Side-chain preferences of a nanobody designed against a DUF6985 domain-containing protein

Target, a DUF6985 domain-containing protein from Bacteroidota: MEIESKIVGRLKPSEFDADFYTSEPFEIPYFDNIKMKIGFVEAKHGPYLEQADKTLRAFLSLNAVNRIQDSERVYKYYHETLKHGYTKPLTVKTSSEIWNHVSPGEIIIDWNEHGEFYLCVSCGCDWEEEHGLQLVFKDGETLTRASGHDGHYTD

Starting nanobody: EVQLLESGGGEVQPGGSLRLSCAASGFPVSRYIMSWYRQAPGKQREWVSTIFPDGGTYYAESVKGRFTISRDNAKNTLYLQMSSLRAEDTAVYYCAKINREASIFAPPSYSWGQGTLVTVKP

Predicted complex (target, then binder):
Amino acid sequence: MEIESKIVGRLKPSEFDADFYTSEPFEIPYFDNIKMKIGFVEAKHGPYLEQADKTLRAFLSLNAVNRIQDSERVYKYYHETLKHGYTKPLTVKTSSEIWNHVSPGEIIIDWNEHGEFYLCVSCGCDWEEEHGLQLVFKDGETLTRASGHDGHYTD
Amino acid sequence: EVQLLESGGGEVQPGGSLRLSCAASGFPVSRYIMSWYRQAPGKQREWVSTIFPDGGTYYAESVKGRFTISRDNAKNTLYLQMSSLRAEDTAVYYCAKINREASIFAPPSYSWGQGTLVTVKP
């Protein structure tokens, strides 16, 4: 079955989960317009897809200014990991330089049974190779969590 | 535990109206995404309408303008008001509750009622 986002166009089903659909790579202003794939966890369900597109539209309105403003939350995660003894120390002069050590990967838009939406960016990072960096944007508009990939959208 | 019981189905002439009810127990309908689905003979179950906890309502294109989803929180009951019914609306109608904790690792599941049959005469 063909499924289409009003924002990113045609979606293709995942090989591993029939309900999970992905876009072709799409320009992401938050990350200086690099192209990233966007995952839609319930694309077959009309109410999900319509709200996921709304969430995505909010995220696409963010840009590098917003990313720089979000630097402190990412830097805080890095700083907390320094307590682990195996964390690779970085040479960063300002919190915003932390982004030089982040490799954005994939975007997933998810929801819960209460109708709350989260846009999650899975990233690699230079200071934590095993757990990486997960960025969570509540409703696609506000970075509310920066952590390793721990499977949670909230604390 | 969670139980959903649909009622209100029956036979109706084209252009007619019906109101479906879904009595819920085990959870408050006001705090969850609640949906109607339908399944015609020999076809896959298809989404019809959804109401969100904040009161937002959404409809499949095929029913938009003809069907209205609502709820009564005091009675813990979901409704589907159907009007201008057509032969293609003939189906078993199900109410559904999504079971989904927001987690990267868990797929969603659904709680379904047993359904109520709506037949629109040719």

The site comprises a target helix bearing Pro47, Tyr48, Glu50 and Gln51, the nearby Glu42 and His45, a strand-loop-strand segment from Asp110 to Tyr118, and a loop bearing Gly151 and Tyr153. Both chains are numbered sequentially, without an antibody scheme. All structures and binding changes are computed, and none is confirmed by measurement. Each round applies one or two binder swaps to the baseline, the best design so far.

Round 1. With I33R and T50I in place, predicted binding is far weaker than for the baseline. In the starting binder, Ile33 of CDR1 lies against the target's Trp111 and Glu113 to Gly115, and Thr50 of CDR2 meets target Pro47. The variant cannot be placed reliably on the target. A long, charged arginine may fit poorly beside the tryptophan, but the swaps are not separated, and both are dropped.

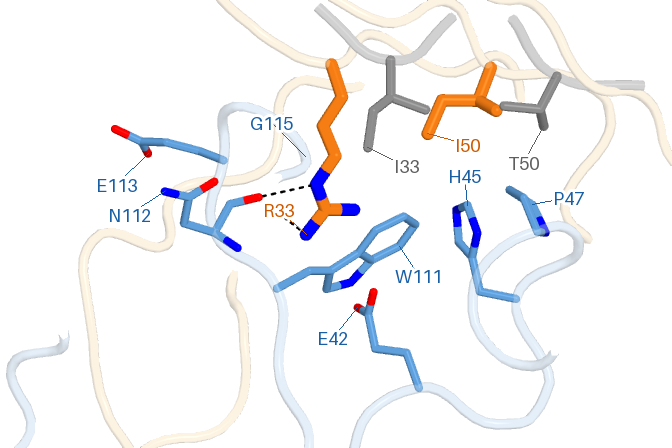
Binder swaps I33R and T50I near target Pro47, Trp111 and Glu113, with old side chains gray, new ones orange and target residues blue. These views use one predicted model apiece and draw its polar contacts as dashes; the text counts only contacts that most of the models share.

Round 2. Modeling suggests that, upon T50L and R100K, the binder gains affinity. Leu50 keeps the contact with target Pro47, offering that nonpolar ring a wholly hydrocarbon side chain. In CDR3, Lys100 preserves arginine's salt bridge to target Asp110 and its hydrogen bonds with target Trp111 and Glu113. Such similar contacts do not reveal which swap helps, and both enter the baseline.

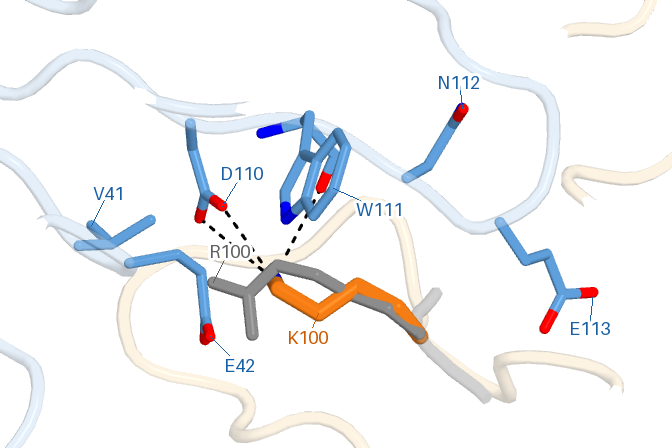
Binder swap R100K with target Glu42 and Asp110 to Glu113.

Round 3. For Y58R with S103T, the predicted consequence is that binding worsens. Tyr58 of CDR2 rests on target Pro47 and Glu50 and hydrogen-bonds to Gln51. Arginine instead forms a salt bridge with Glu50 but approaches target Lys54, whose like charge may offset that attraction. CDR3 position 103 only grazes the target as either serine or threonine. Neither swap is kept.

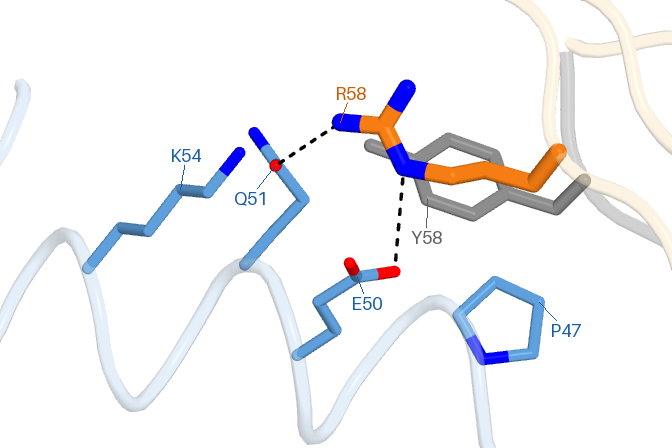
Binder swap Y58R with target Pro47, Glu50, Gln51 and Lys54.

Round 4. Checked in silico, I98F looks like an improvement. In the baseline, Ile98 of CDR3 scarcely reaches target Glu113, whereas phenylalanine lies against both Glu113 and Trp111. Fuller contact with this part of the target plausibly accounts for the gain, and Phe98 is carried forward.

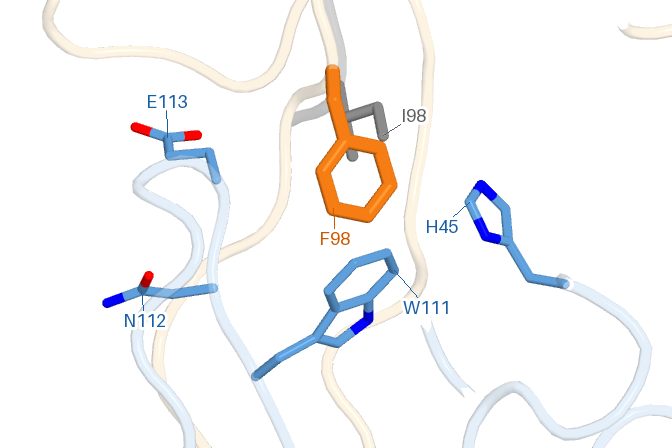
Binder swap I98F with target His45, Trp111, Asn112 and Glu113.

Round 5. Here L50H is examined, and predicted binding is diminished by it. Both side chains touch target Pro47, so the difference may lie in the quality of the contact: a flexible, nonpolar leucine probably suits proline better than a flat, polar imidazole does. Leu50 stays.

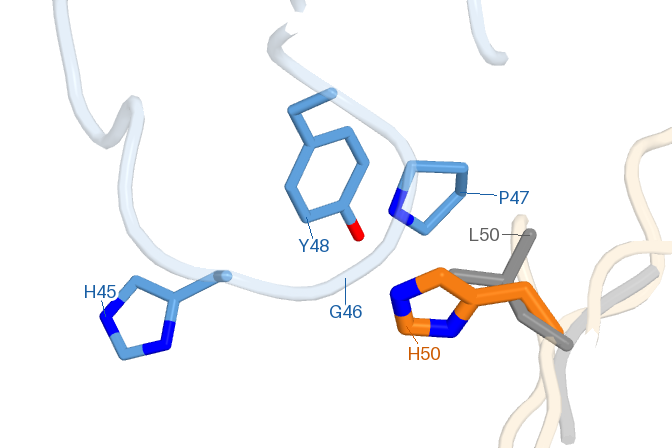
Binder swap L50H with target His45 to Tyr48.

Round 6. Against the target, the form with N99H and A102L is predicted to perform worse than the baseline. CDR3 position 99 remains marginal to target Glu113. Leu102 adds target Tyr118 to alanine's contacts with Asn112 and Tyr153, but binder Ile104 loses its backbone hydrogen bond and packing with target Gly151. The added bulk may displace the binder loop. Both swaps are discarded.

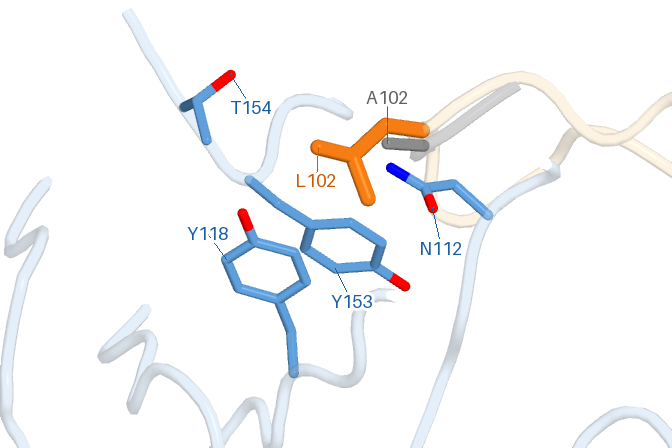
Binder swap A102L with target Asn112, Tyr118 and Tyr153.

Round 7. With N99L and A102V in place, computed binding is weaker than for the baseline. Leu99, like asparagine, hardly meets the target. Val102 keeps alanine's partners and adds target Asp110, Trp111 and Tyr118, yet binder Ile104 loses its hold on target Gly151 and Tyr153. Contact gained at position 102 again seems to cost contact further along CDR3, although position 99 may contribute. The baseline stands.

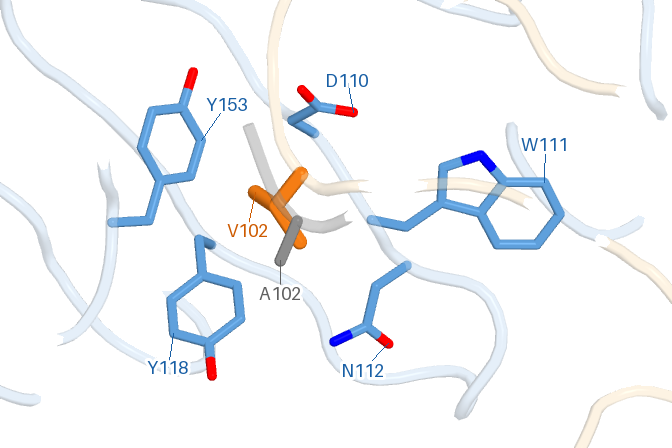
Binder swap A102V with target Asp110, Trp111, Asn112, Tyr118 and Tyr153.

Round 8. Modeling suggests that, upon I33N and F52Y, the binder loses a great deal of affinity. Asn33 exchanges isoleucine's packing against target Trp111 and Gly115 for hydrogen bonds to the backbone of Asn112 and Gly115. In CDR2, Tyr52 keeps phenylalanine's contacts and adds a hydrogen bond to the target's Pro47 backbone. Binder Lys100 also parts from Trp111. The new polar bonds apparently fail to repay the lost contacts, and neither swap is retained.

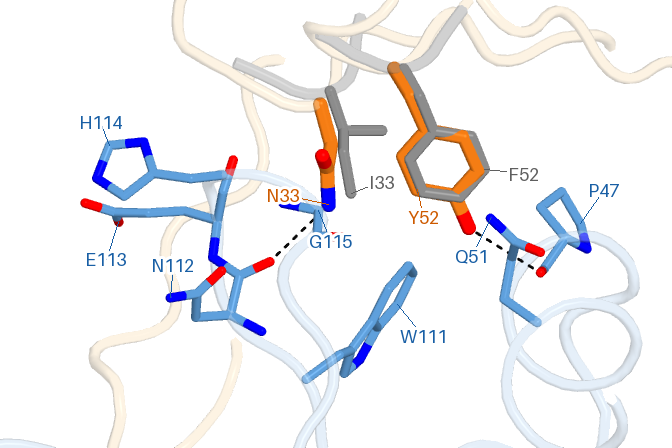
Binder swaps F52Y and I33N with target Pro47, Gln51 and Trp111 to Gly115.

Round 9. For K100Y, the predicted consequence is that binding worsens sharply. Lys100 pairs with target Asp110 and donates a hydrogen bond to the Trp111 backbone. The tyrosine variant yields no dependable arrangement of the complex, but a bulky, neutral ring cannot form that salt bridge, which may explain the loss. Lys100 remains.

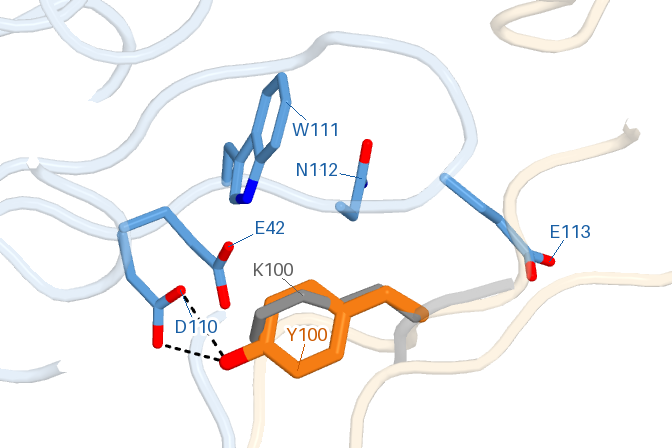
Binder swap K100Y with target Glu42 and Asp110 to Glu113.

Round 10. Checked in silico, I33Y looks like a severe setback. Ile33 fits against target Trp111, Glu113 and Gly115, while its backbone hydrogen-bonds to that of Glu113. With tyrosine, the binder's position becomes uncertain. Because this swap comes alone, it suggests that a large ring is poorly accommodated where the backbones meet. Ile33 is kept.

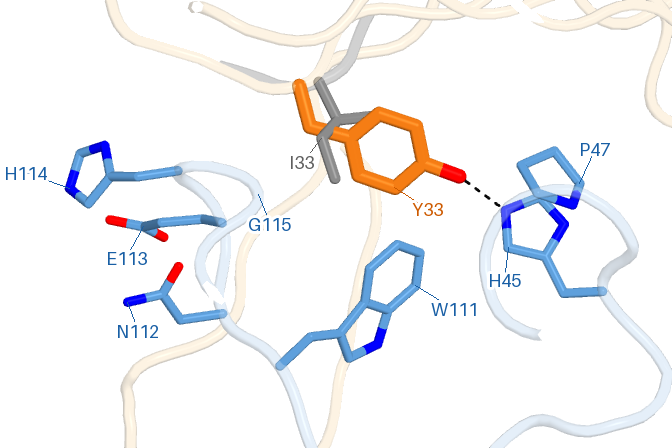
Binder swap I33Y with target His45, Pro47 and Trp111 to Gly115.

Round 11. Here R31E is examined, and predicted binding is essentially unaffected by it. This CDR1 residue hydrogen-bonds to target His114 through its backbone both before and after, which probably explains why charge reversal is tolerated. Binder Lys100 loses its hydrogen bond to target Trp111 without evident cost. The baseline retains Arg31.

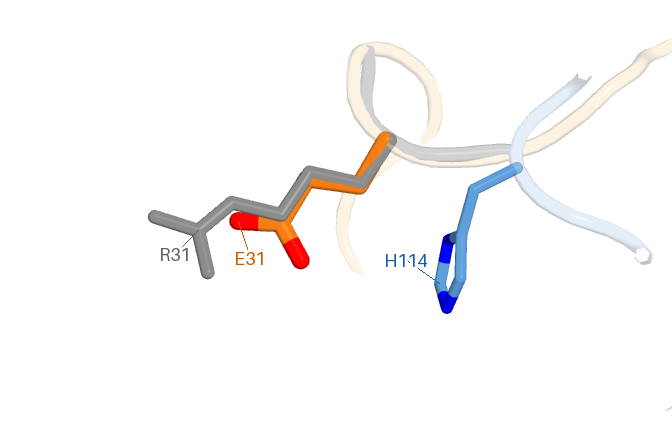
Binder swap R31E with target His114.

Round 12. Against the target, the form with I33F and P108A is predicted to perform far worse than the baseline. No trustworthy placement emerges, so the new contacts are unknown. Pro108 of CDR3 only brushes target Glu42, whereas Ile33 is closely engaged around target Trp111. The result with Tyr33 makes the aromatic ring the likelier cause, without clearing Ala108. Both swaps are set aside.

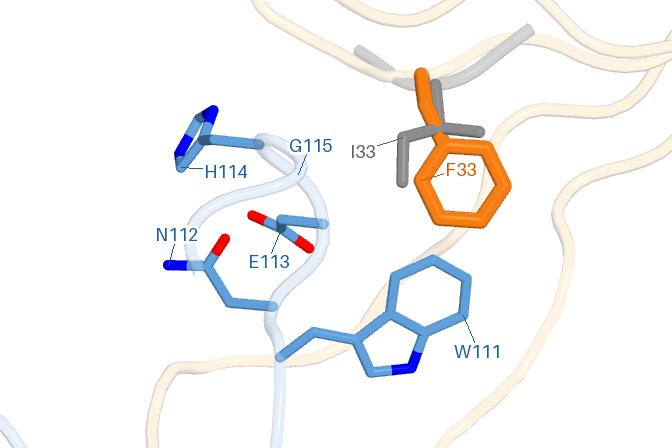
Binder swap I33F with target Trp111 to Gly115.

Round 13. With F98V in place, predicted binding is stronger than for the baseline. Valine maintains phenylalanine's contacts with target Trp111 and Glu113, so a ring appears unnecessary. Elsewhere, binder Leu50 and Phe52 reach target Tyr48, and framework Trp47 reaches target His45, although Phe52 leaves Trp111. The smaller residue may let the binder settle toward the helix while keeping the packing that Ile98 lacks in round 4. Val98 joins the baseline.

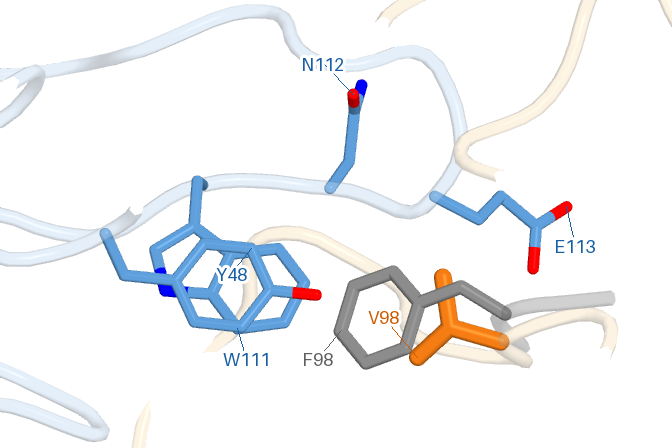
Binder swap F98V with target Tyr48, Trp111, Asn112 and Glu113.

Round 14. Modeling suggests that, upon K100R and A102G, the binder loses much of its affinity. Arg100 keeps the salt bridge to target Asp110 and adds one to Glu42, while Gly102 largely forfeits alanine's packing against target Asn112, Tyr118 and Tyr153. Despite some gains elsewhere, binder Leu50 and Phe52 withdraw from target Tyr48, and binder Val98 from target Trp111. Either swap could be responsible, and neither is kept.

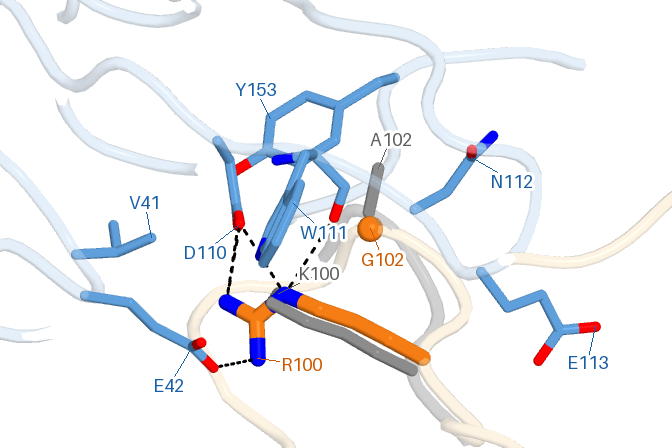
Binder swaps K100R and A102G with target Glu42, Asp110 to Glu113 and Tyr153.

Round 15. For F52V, the predicted consequence is that binding worsens. Phe52 spans the target's Pro47, Tyr48, Gln51, Gly115 and Phe117, whereas valine only just reaches Gln51. Binder Tyr58 also loses its hydrogen bond to that glutamine. Valine seems too short to bridge the helix and the neighboring loop and strand, and Phe52 stays.

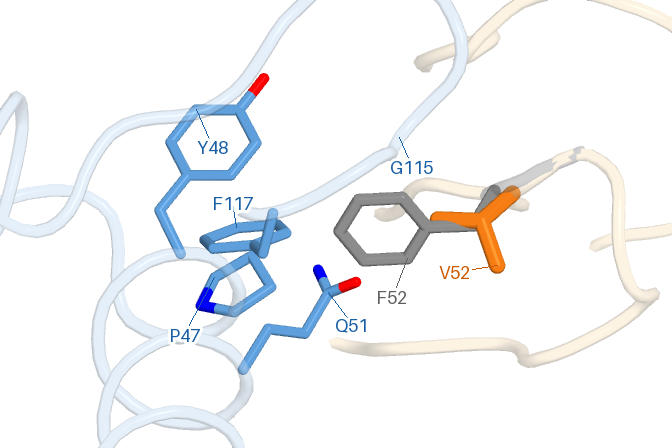
Binder swap F52V with target Pro47, Tyr48, Gln51, Gly115 and Phe117.

Round 16. Checked in silico, K100R alone looks like a large step backward. Arginine again pairs with target Glu42 as well as Asp110, but it lacks lysine's hydrogen bond to the Trp111 backbone. Binder Phe52 regains target Trp111, while the His45 and Tyr48 contacts acquired in round 13 disappear. The broader charged group may shift the binder away from the helix. This swap could suffice to explain round 14, and it hints that lysine contributes in round 2. Lys100 is retained.

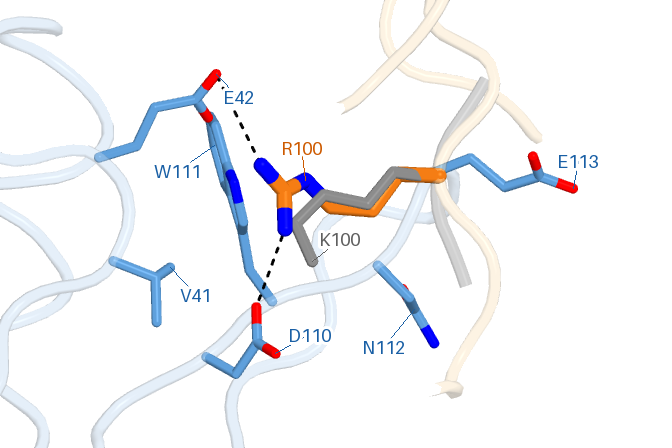
Binder swap K100R with target Val41, Glu42 and Asp110 to Glu113.

Round 17. Here I33L and F52Y are examined, and predicted binding is diminished by them. Leu33 reproduces isoleucine's contacts. Tyr52 hydrogen-bonds to the target's Pro47 backbone but keeps only Gln51 among phenylalanine's packing partners. That lost packing is a plausible cause, though leucine's different branching may also matter. The baseline is unchanged.

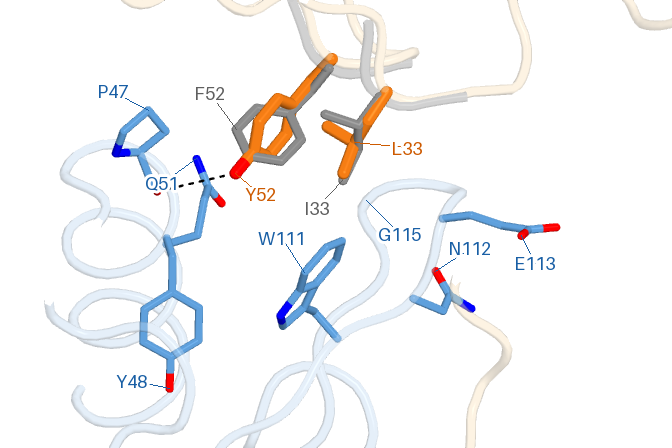
Binder swaps I33L and F52Y with target Pro47, Tyr48, Gln51, Trp111, Glu113 and Gly115.

The best design overall is that of round 13. It differs from the start by T50L, I98V and R100K, and is predicted to bind far better.

Its sequence: EVQLLESGGGEVQPGGSLRLSCAASGFPVSRYIMSWYRQAPGKQREWVSLIFPDGGTYYAESVKGRFTISRDNAKNTLYLQMSSLRAEDTAVYYCAKVNKEASIFAPPSYSWGQGTLVTVKP

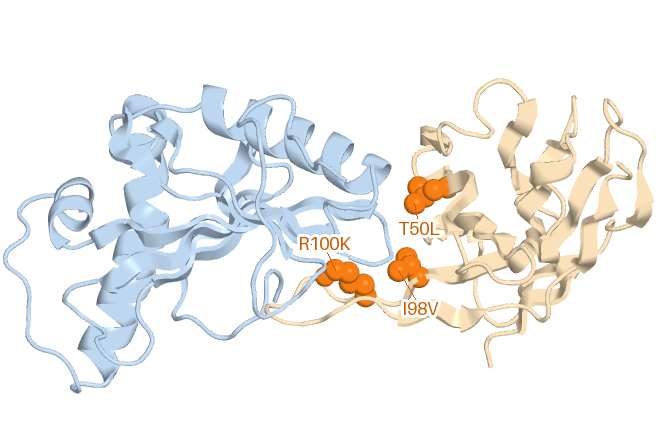
The whole final complex, with the target pale blue, the binder pale orange and side chains that differ from the start as orange spheres.

The predictions favor a binder that engages the target's Asp110 to Gly115 segment and its Pro47 helix together. Against the segment, binder positions 33 and 100 both make backbone hydrogen bonds with target Glu113. Position 33 favors aliphatic isoleucine, and position 100 favors lysine, which pairs with target Asp110. Binder position 98 favors a nonpolar residue that reaches target Trp111, with valine the best tried. Against the helix, the preferred binder residues are nonpolar Leu50 and aromatic Phe52 and Tyr58. A small Ala102 appears to let binder Ile104 meet target Gly151, although the evidence for positions 58 and 102 comes only from paired swaps.

On the binder, the predictions tolerate charge reversal at 31 but disfavor arginine or tyrosine at 100, histidine at 50, valine at 52 and tyrosine at 33. Paired swaps also caution against phenylalanine or polar residues at 33 and tyrosine at 52. An added salt bridge or hydrogen bond repeatedly fails to improve predicted binding when existing packing is lost along with it.